# Shaping a nanobody against an FeS cluster biogenesis protein

How can a binder grip a surface where strands, helix and loops bring oily side chains together with polar and charged ones? Covering the oily groups is favorable, but each polar group stripped of its water needs a new partner. That is the problem facing a 119-residue nanobody (VHH) against an FeS cluster biogenesis domain-containing protein from Eubacteriales. All structures and binding effects here are computed rather than measured, and they may be mistaken.

Target, possibly one domain of the protein: MSIELTQAAKDQLDKMLSDDRYMRIALNKTGCCNFTLDFYVDRMRSKDELIDVDGYGFLISELEKPILDSVVKIDYGRKGIFKDFRAVMR

Starting nanobody: QVQLVESGGGLVQPGGSLRLSCAASGSISIIIYMGWYRQAPGEQRESVASMTFGGTTNYADSVKGRFTISRDNAKNTVALQMNSLKPEDTAVYYCHALIIEGNYFRLYWGQGTQVTVSS

Predicted starting complex, target first:
Amino acid sequence: MSIELTQAAKDQLDKMLSDDRYMRIALNKTGCCNFTLDFYVDRMRSKDELIDVDGYGFLISELEKPILDSVVKIDYGRKGIFKDFRAVMR
Amino acid sequence: QVQLVESGGGLVQPGGSLRLSCAASGSISIIIYMGWYRQAPGEQRESVASMTFGGTTNYADSVKGRFTISRDNAKNTVALQMNSLKPEDTAVYYCHALIIEGNYFRLYWGQGTQVTVSS
Repeated sequence: MSIELTQAAKDQLDKMLSDDRYMRIALNKTGCCNFTLDFYVDRMRSKDELIDVDGYGFLISELEKPILDSVVKIDYGRKGIFKDFRAVMR
Repeated sequence: QVQLVESGGGLVQPGGSLRLSCAASGSISIIIYMGWYRQAPGEQRESVASMTFGGTTNYADSVKGRFTISRDNAKNTVALQMNSLKPEDTAVYYCHALIIEGNYFRLYWGQGTQVTVSS
């Protein structure tokens, strides 16, 4: 697994993360069969896998594993009137 | 829209082999992964095998060493080679695919193909 973080993503993670807090990547259902990939700060739970991405801890479940194989990098930038993380797919 | 069509199911004796195939057709953009789930009567649907766009495979523990997922490079098609079949492999096998559509991911399912392993 070879996912890069942009500098913007690293800068934002440095502001948001602290001890025992990681960035969760979660597949979120938005309709009958539609999903988005969401990013938020969370604590590790029993069924989580903690992965290292460019020196930062991320939490995933079995659901997100196959999606991460298609992720090239994680960026942080403008999304409408707010900023958010996003995965850049191959 | 995308359609997934399975083929290759059937009746086989224990120790035998089957090869399932699944073809994705329609307005296909980017496939994140394709793979197989199965469901036996009275059981929950369970993951069997999957392959990502980059070729990474994943298998259920119960089928490792016996089943092999592969991809046809020319088409949006995956195959599941099932060797050393056991009665507990009896189930309806469903093809599934996660595909990027615009700003979100959409999950598609085939209609399923029956695999029966019996004397």

Numbering runs sequentially along each chain, without an antibody scheme. Substitutions are always in the binder, in its loops CDR1, CDR2 and CDR3. Each design is compared with the parent, the best design so far.

## Design 1: L98M

The starting nanobody has no reliable pose, so L98 in CDR3 has no known partners. What does methionine do here?

Prediction: The design ranks better and becomes the parent. A pose emerges, with M98 against the target's strand residue F35 and helix residue I67. The longer, flexible side chain may reach this hydrophobic pair more easily than branched leucine.

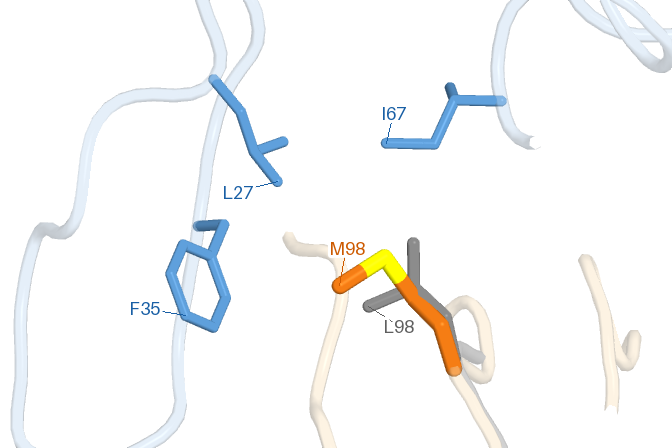
L98M near target L27, F35 and I67, with the old side chain gray, the new one orange and target residues blue. Dashes in these pictures mark polar contacts in a single prediction; a bond that most other predictions lack is treated as absent in the text.

## Design 2: Y33V/F105L

Y33 in CDR1 rests on target P66. F105 in CDR3 makes a backbone hydrogen bond with target F35 and touches target F35, T36, L37, I67 and M89. Can aliphatic side chains replace both rings?

Prediction: The pair ranks far worse, and the parent stays. No dependable pose remains. Smaller side chains probably leave hydrophobic surface uncovered, though neither substitution can be blamed alone.

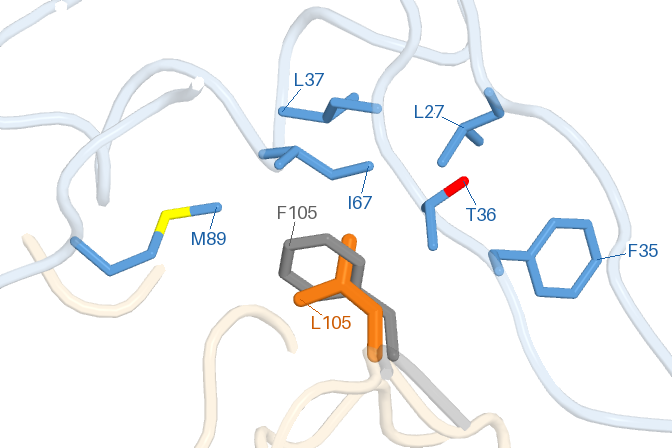
F105L with target L27, F35, T36, L37, I67 and M89.

## Design 3: N103G/L107E

In CDR3, N103 grazes target T36, while L107 lies against target F35 and pairs its backbone with target C33. How do glycine and glutamate fare?

Prediction: They rank far worse, leave the pose uncertain and are dropped. A charge beside the F35 ring could be costly, and glycine could loosen the loop, but the effects cannot be separated.

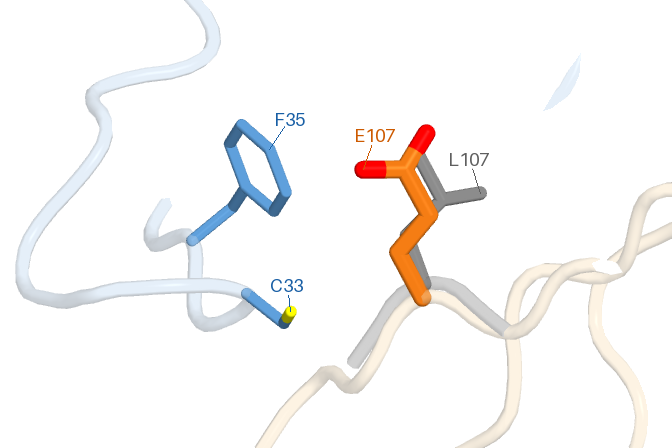
L107E with target C33 and F35, the variant laid onto the parent's pose.

## Design 4: R106H

R106 in CDR3 leans on the target's loop residue C33. What follows from a shorter, mostly neutral histidine?

Prediction: The design ranks worse and is set aside. H106 touches target C33 and N34 and hydrogen-bonds to N34 and the C33 backbone, while binder Y104 loses touch with N34. The contacts do not explain the decline, and added hydrogen bonds evidently guarantee no gain.

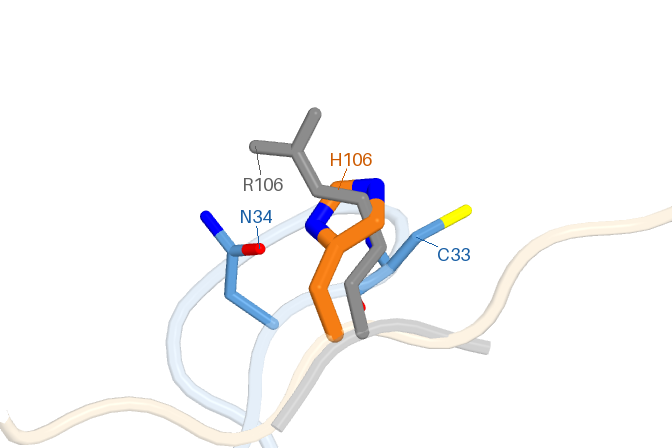
R106H beside target C33 and N34.

## Design 5: L107Y

L107 meets target F35 through its side chain and target C33 through its backbone. Does an aromatic ring suit this spot?

Prediction: Tyrosine ranks far worse, so leucine stays. The model no longer settles on a pose. The ring may be too bulky to fit while the backbone stays paired.

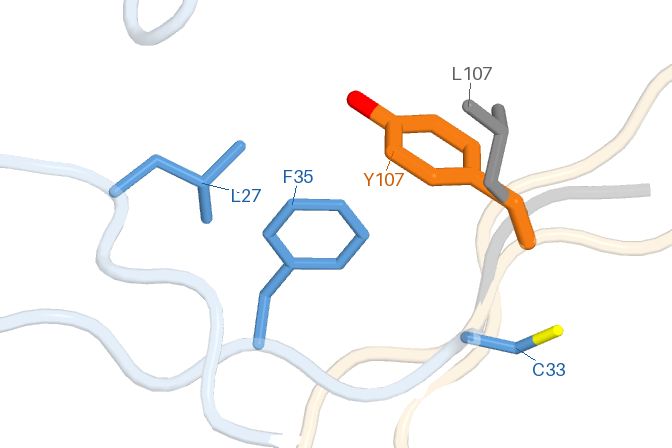
L107Y with target L27, C33 and F35.

## Design 6: Y33K/Y104D

Y33 contacts target P66, and Y104 in CDR3 lies over target N34 and T36. What happens when both become charged?

Prediction: The result ranks far worse, without a trustworthy pose, and the parent is kept. Either substitution could be responsible, since each trades a broad ring for a group that prefers water.

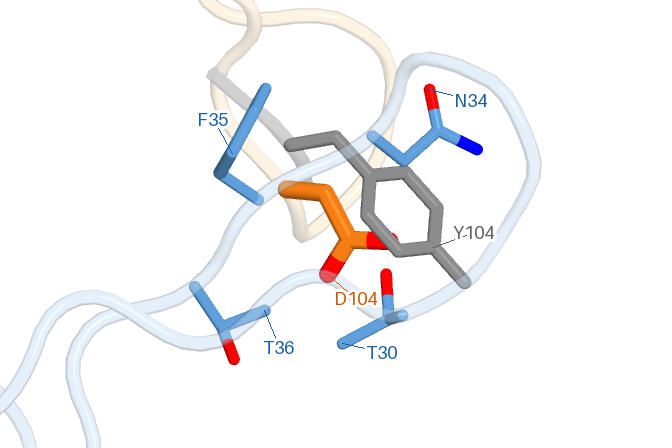
Y104D near target T30, N34, F35 and T36.

## Design 7: I32Y

I32 in CDR1 sits against target I67. How does tyrosine compare?

Prediction: It ranks far worse and is discarded. No clear pose is found, perhaps because the space beside the helix suits isoleucine's shape and cannot take a long ring.

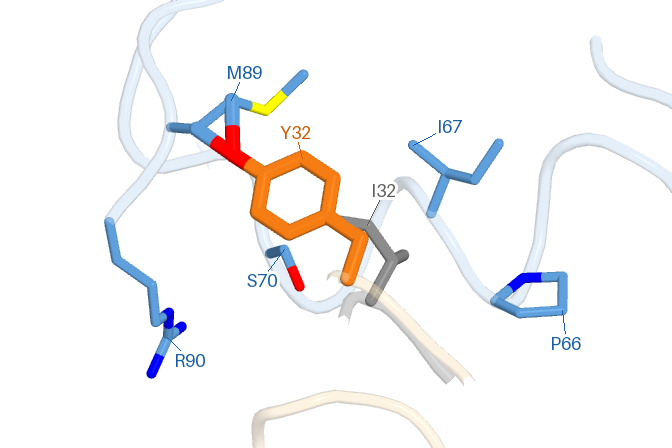
I32Y among target P66, I67, S70, M89 and R90.

## Design 8: F53Y/I100G

F53 in CDR2 rests on target R90, and I100 in CDR3 touches target M89. What comes of adding a hydroxyl to one and removing the other's side chain?

Prediction: This design ranks far better and is the new parent. Y53 stays on R90, while G100 has no lasting contact. Binder I30 now reaches M89, binder I32 reaches target P66, and binder N103 pairs its backbone with target L37. Binder T52 and T56 let go of target D69, as binder Y104 does of target N34.

Glycine may let CDR3 settle along the target strand and make room for I30, but the gain belongs to the pair of substitutions.

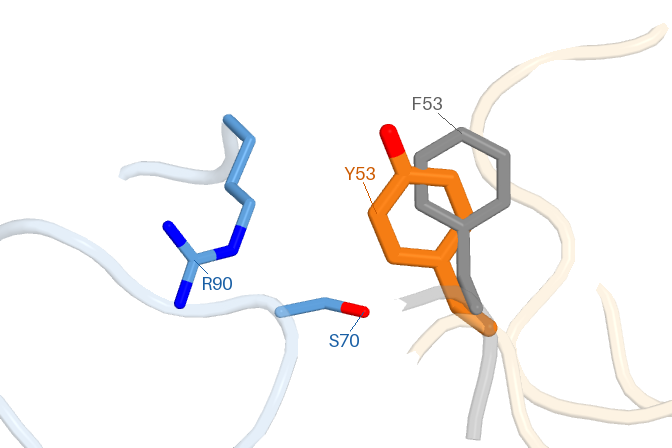
F53Y with target S70 and R90.

## Design 9: E101I

E101 in CDR3 only brushes target M89. Is isoleucine a better neighbor for that methionine?

Prediction: The design ranks far worse and is not kept. I101 finds no steady partner. Binder N103 loses its hold on target L37 and the F85 backbone, although binder F105 gains contact with target F35 and binder R106 bonds to target N34. A β-branched residue may distort the turn that positions N103.

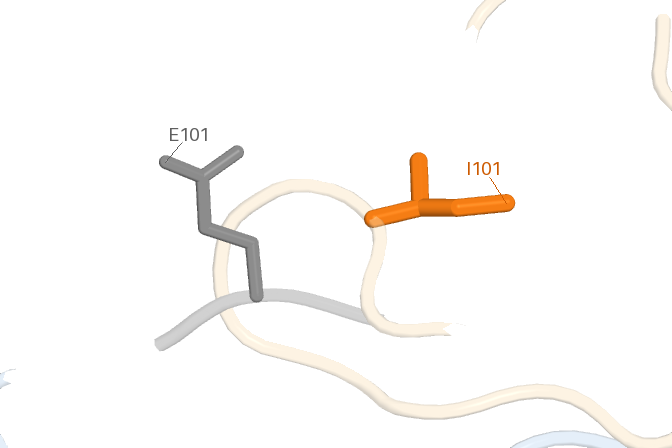
E101I, with the parent laid onto the new pose and no target residue near enough to draw.

## Design 10: Y33L

Y33 lies against target P66. Can leucine do the same job?

Prediction: Leucine ranks worse, and tyrosine is retained. L33 still touches P66 and binder F105 picks up target F35, but binder N103 again parts from target L37 and F85. The ring may help support CDR3, which would also fit the earlier paired designs with valine or lysine here.

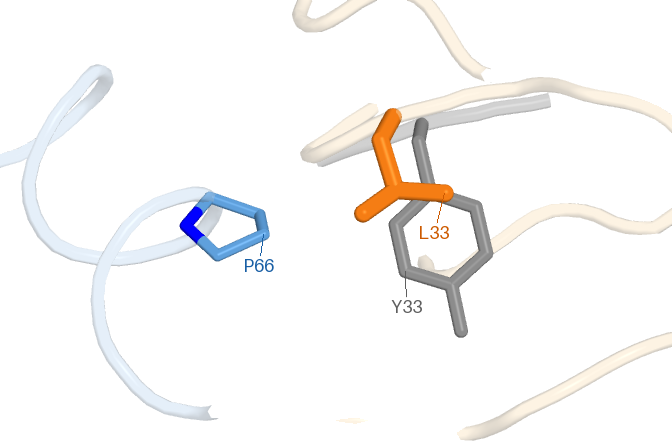
Y33L beside target P66.

## Design 11: T52G

T52 in CDR2 also touches target P66. What is the effect of removing its side chain?

Prediction: A worse ranking leaves the parent in place. G52 makes no persistent contact, though binder F105 gains one with target L37. Threonine probably supplies a small, close-fitting surface against the helix and may steady CDR2.

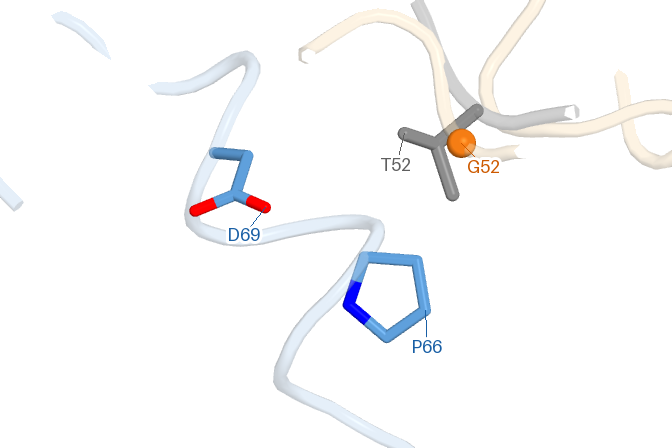
T52G near target P66 and D69.

## Design 12: L107S

In this parent, L107 still touches target F35 and bonds to the target C33 backbone. What does a small polar residue do?

Prediction: Serine ranks far worse and is rejected. Both local contacts survive, but the pose shifts. Binder I30, I32 and M98 lose target M89, P66 and I67 respectively, while I32 meets target S70 and binder T52 and T56 return to target D69. Taken with the glutamate and tyrosine designs, this suggests that a medium-sized hydrophobic side chain here helps seat the whole binder.

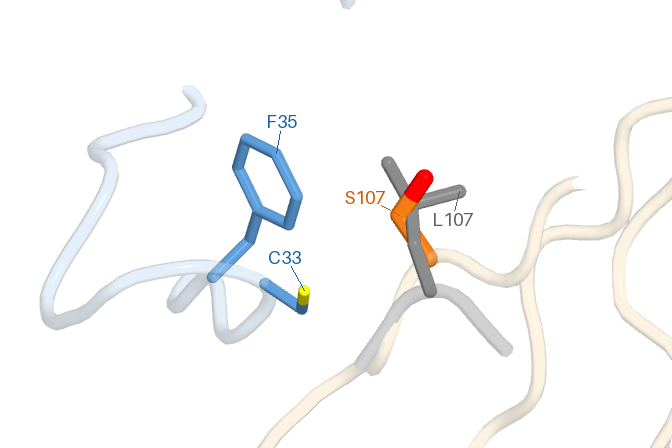
L107S with target C33 and F35.

## Design 13: I32P

I32 now spans target P66 and I67. How does proline, also nonpolar, perform?

Prediction: It ranks far worse, with no convincing pose, and the parent stands. Proline has less reach and constrains the backbone, so it may bend CDR1 away from the helix. Like tyrosine, it seems a poor match for isoleucine's shape.

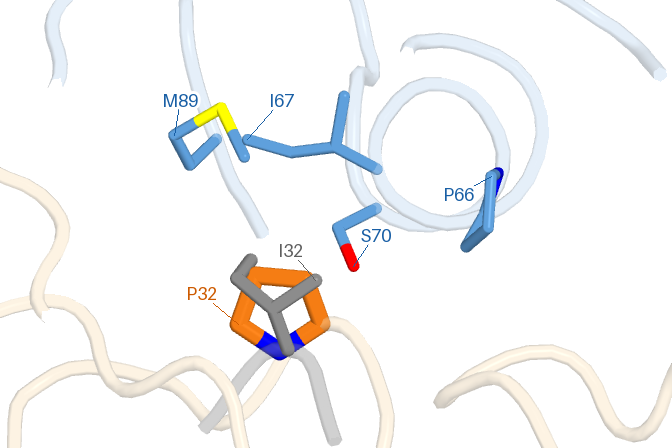
I32P among target P66, I67, S70 and M89.

## Design 14: N103V

N103 pairs backbones with target L37, directs its side-chain amide to the backbone of target L37, F85 and A87, and touches target L37 and R86. What changes with valine?

Prediction: The design ranks worse, so asparagine remains. V103 merely skims target F35 and T36. Binder Y104 loses a hydrogen bond to target K79, while binder F105 gains contact with F35. Valine has no side-chain hydrogen-bonding group, which probably releases this part of the loop.

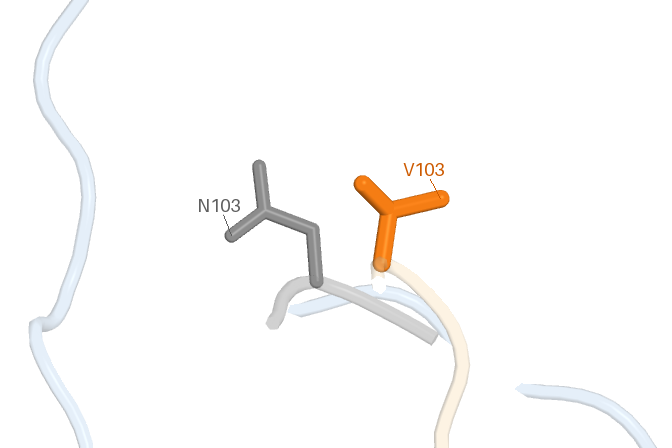
N103V, with the parent laid onto the new pose and no target residue within drawing range.

## Design 15: M98F

M98 lies against target F35 and I67. How does a rigid aromatic ring fare in its place?

Prediction: Phenylalanine ranks better and is carried forward. F98 keeps both partners and adds target L27, and binder R106 gains a hydrogen bond to target N34. The ring probably fills this hydrophobic patch more fully than methionine or leucine.

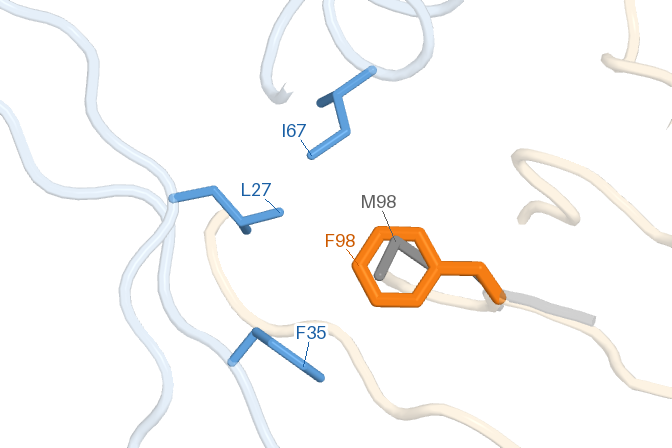
M98F with target L27, F35 and I67.

## Design 16: T52L/G102I

T52 touches target P66, and G102 in CDR3 passes lightly by target A87 and M89. What do larger hydrophobic residues bring?

Prediction: Together they rank worse and are not adopted. L52 keeps P66, while I102 only grazes target R86 and A87. The added bulk buys little contact, and losing glycine may strain the turn, though its share of the decline is unknown.

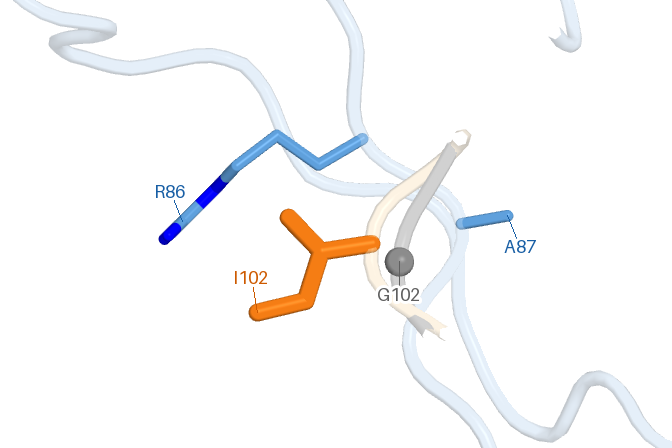
G102I near target R86 and A87.

## Design 17: F105Y

F105 pairs its backbone with target F35 and rests its ring on target I67 and M89. Does a hydroxyl matter?

Prediction: The ranking is about the same, and the parent is unchanged. Y105 preserves these contacts, although binder L107 slips off F35. The ring appears to do the work, with the hydroxyl tolerated.

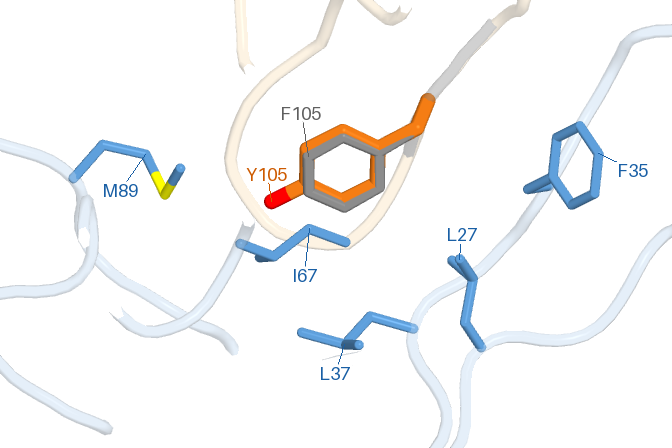
F105Y with target L27, F35, L37, I67 and M89.

## Design 18: Y53K/F98G

Y53 rests on target R90, and F98 covers target L27, F35 and I67. How do lysine and glycine compare?

Prediction: The combination ranks far worse and is dropped. The pose becomes unreliable. Lysine would bring a like charge toward R90 and glycine would leave the hydrophobic patch unfilled, so either or both could be the cause.

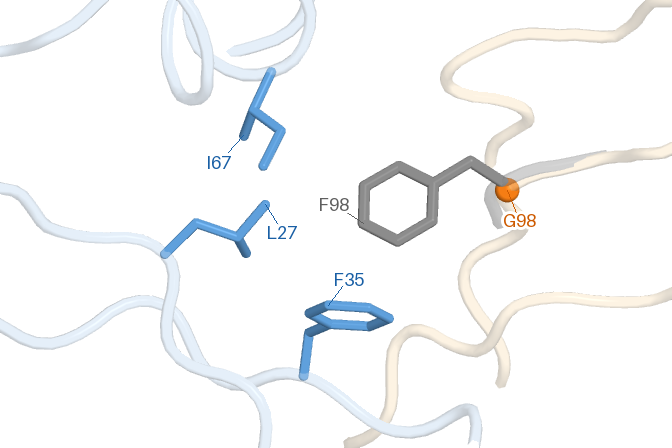
F98G with target L27, F35 and I67, the variant laid onto the parent's pose.

## Design 19: I30L

I30 in CDR1 touches target M89. Is its isomer leucine interchangeable with it?

Prediction: Leucine ranks worse, so isoleucine stays. L30 still meets M89, and the contacts offer no explanation. The different branching may subtly alter the fit.

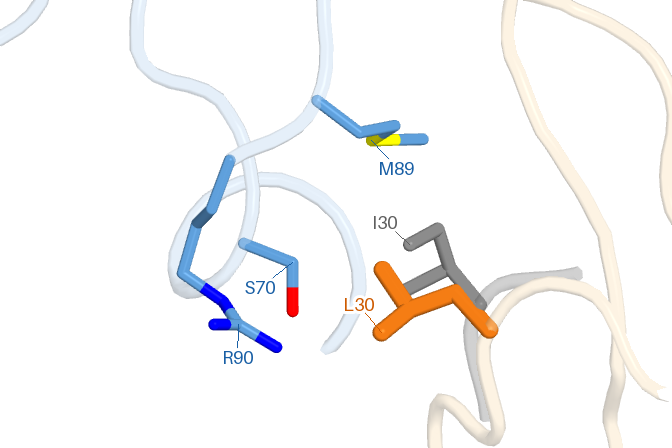
I30L near target S70, M89 and R90.

## The best design

Design 15 is the best overall, carrying F53Y/L98F/I100G. It ranks far better than the start, and its interface is predicted with confidence.

Final nanobody: QVQLVESGGGLVQPGGSLRLSCAASGSISIIIYMGWYRQAPGEQRESVASMTYGGTTNYADSVKGRFTISRDNAKNTVALQMNSLKPEDTAVYYCHAFIGEGNYFRLYWGQGTQVTVSS

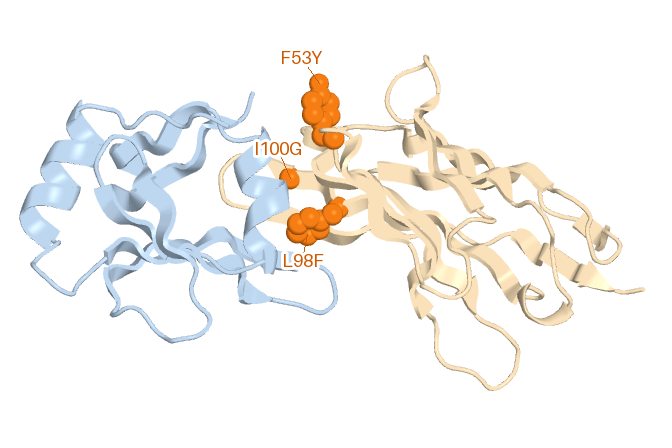
The whole final complex, with the target pale blue, the binder pale orange and side chains that differ from the start as orange spheres.

## What this target wants from a binder

The predictions favor a CDR3 that runs along the target's strand, with binder N103, F105 and L107 pairing backbones with target L37, F35 and C33. Position 103 does best with asparagine, whose amide reaches the backbone of target F85 and A87. Binder Y104 meets target T36 and K79, and binder R106 meets target C33 and N34.

They also favor well-fitted hydrophobic side chains in CDR3: phenylalanine at 98 against target L27, F35 and I67, phenylalanine or tyrosine at 105 against target I67 and M89, and leucine at 107 against target F35. In the other loops, they prefer isoleucine at 30 for target M89 and at 32 for target P66 and I67, threonine at 52 for P66, and tyrosine at 33. Tyrosine at 53, against target R90, is favored together with glycine at 100.

The predictions discourage polar or oversized residues at binder position 107, tyrosine or proline at 32, and β-branched hydrophobic residues at 101 or 103. Above all, they disfavor substitutions that loosen CDR3 from the strand, even where the replaced residue hardly touches the target.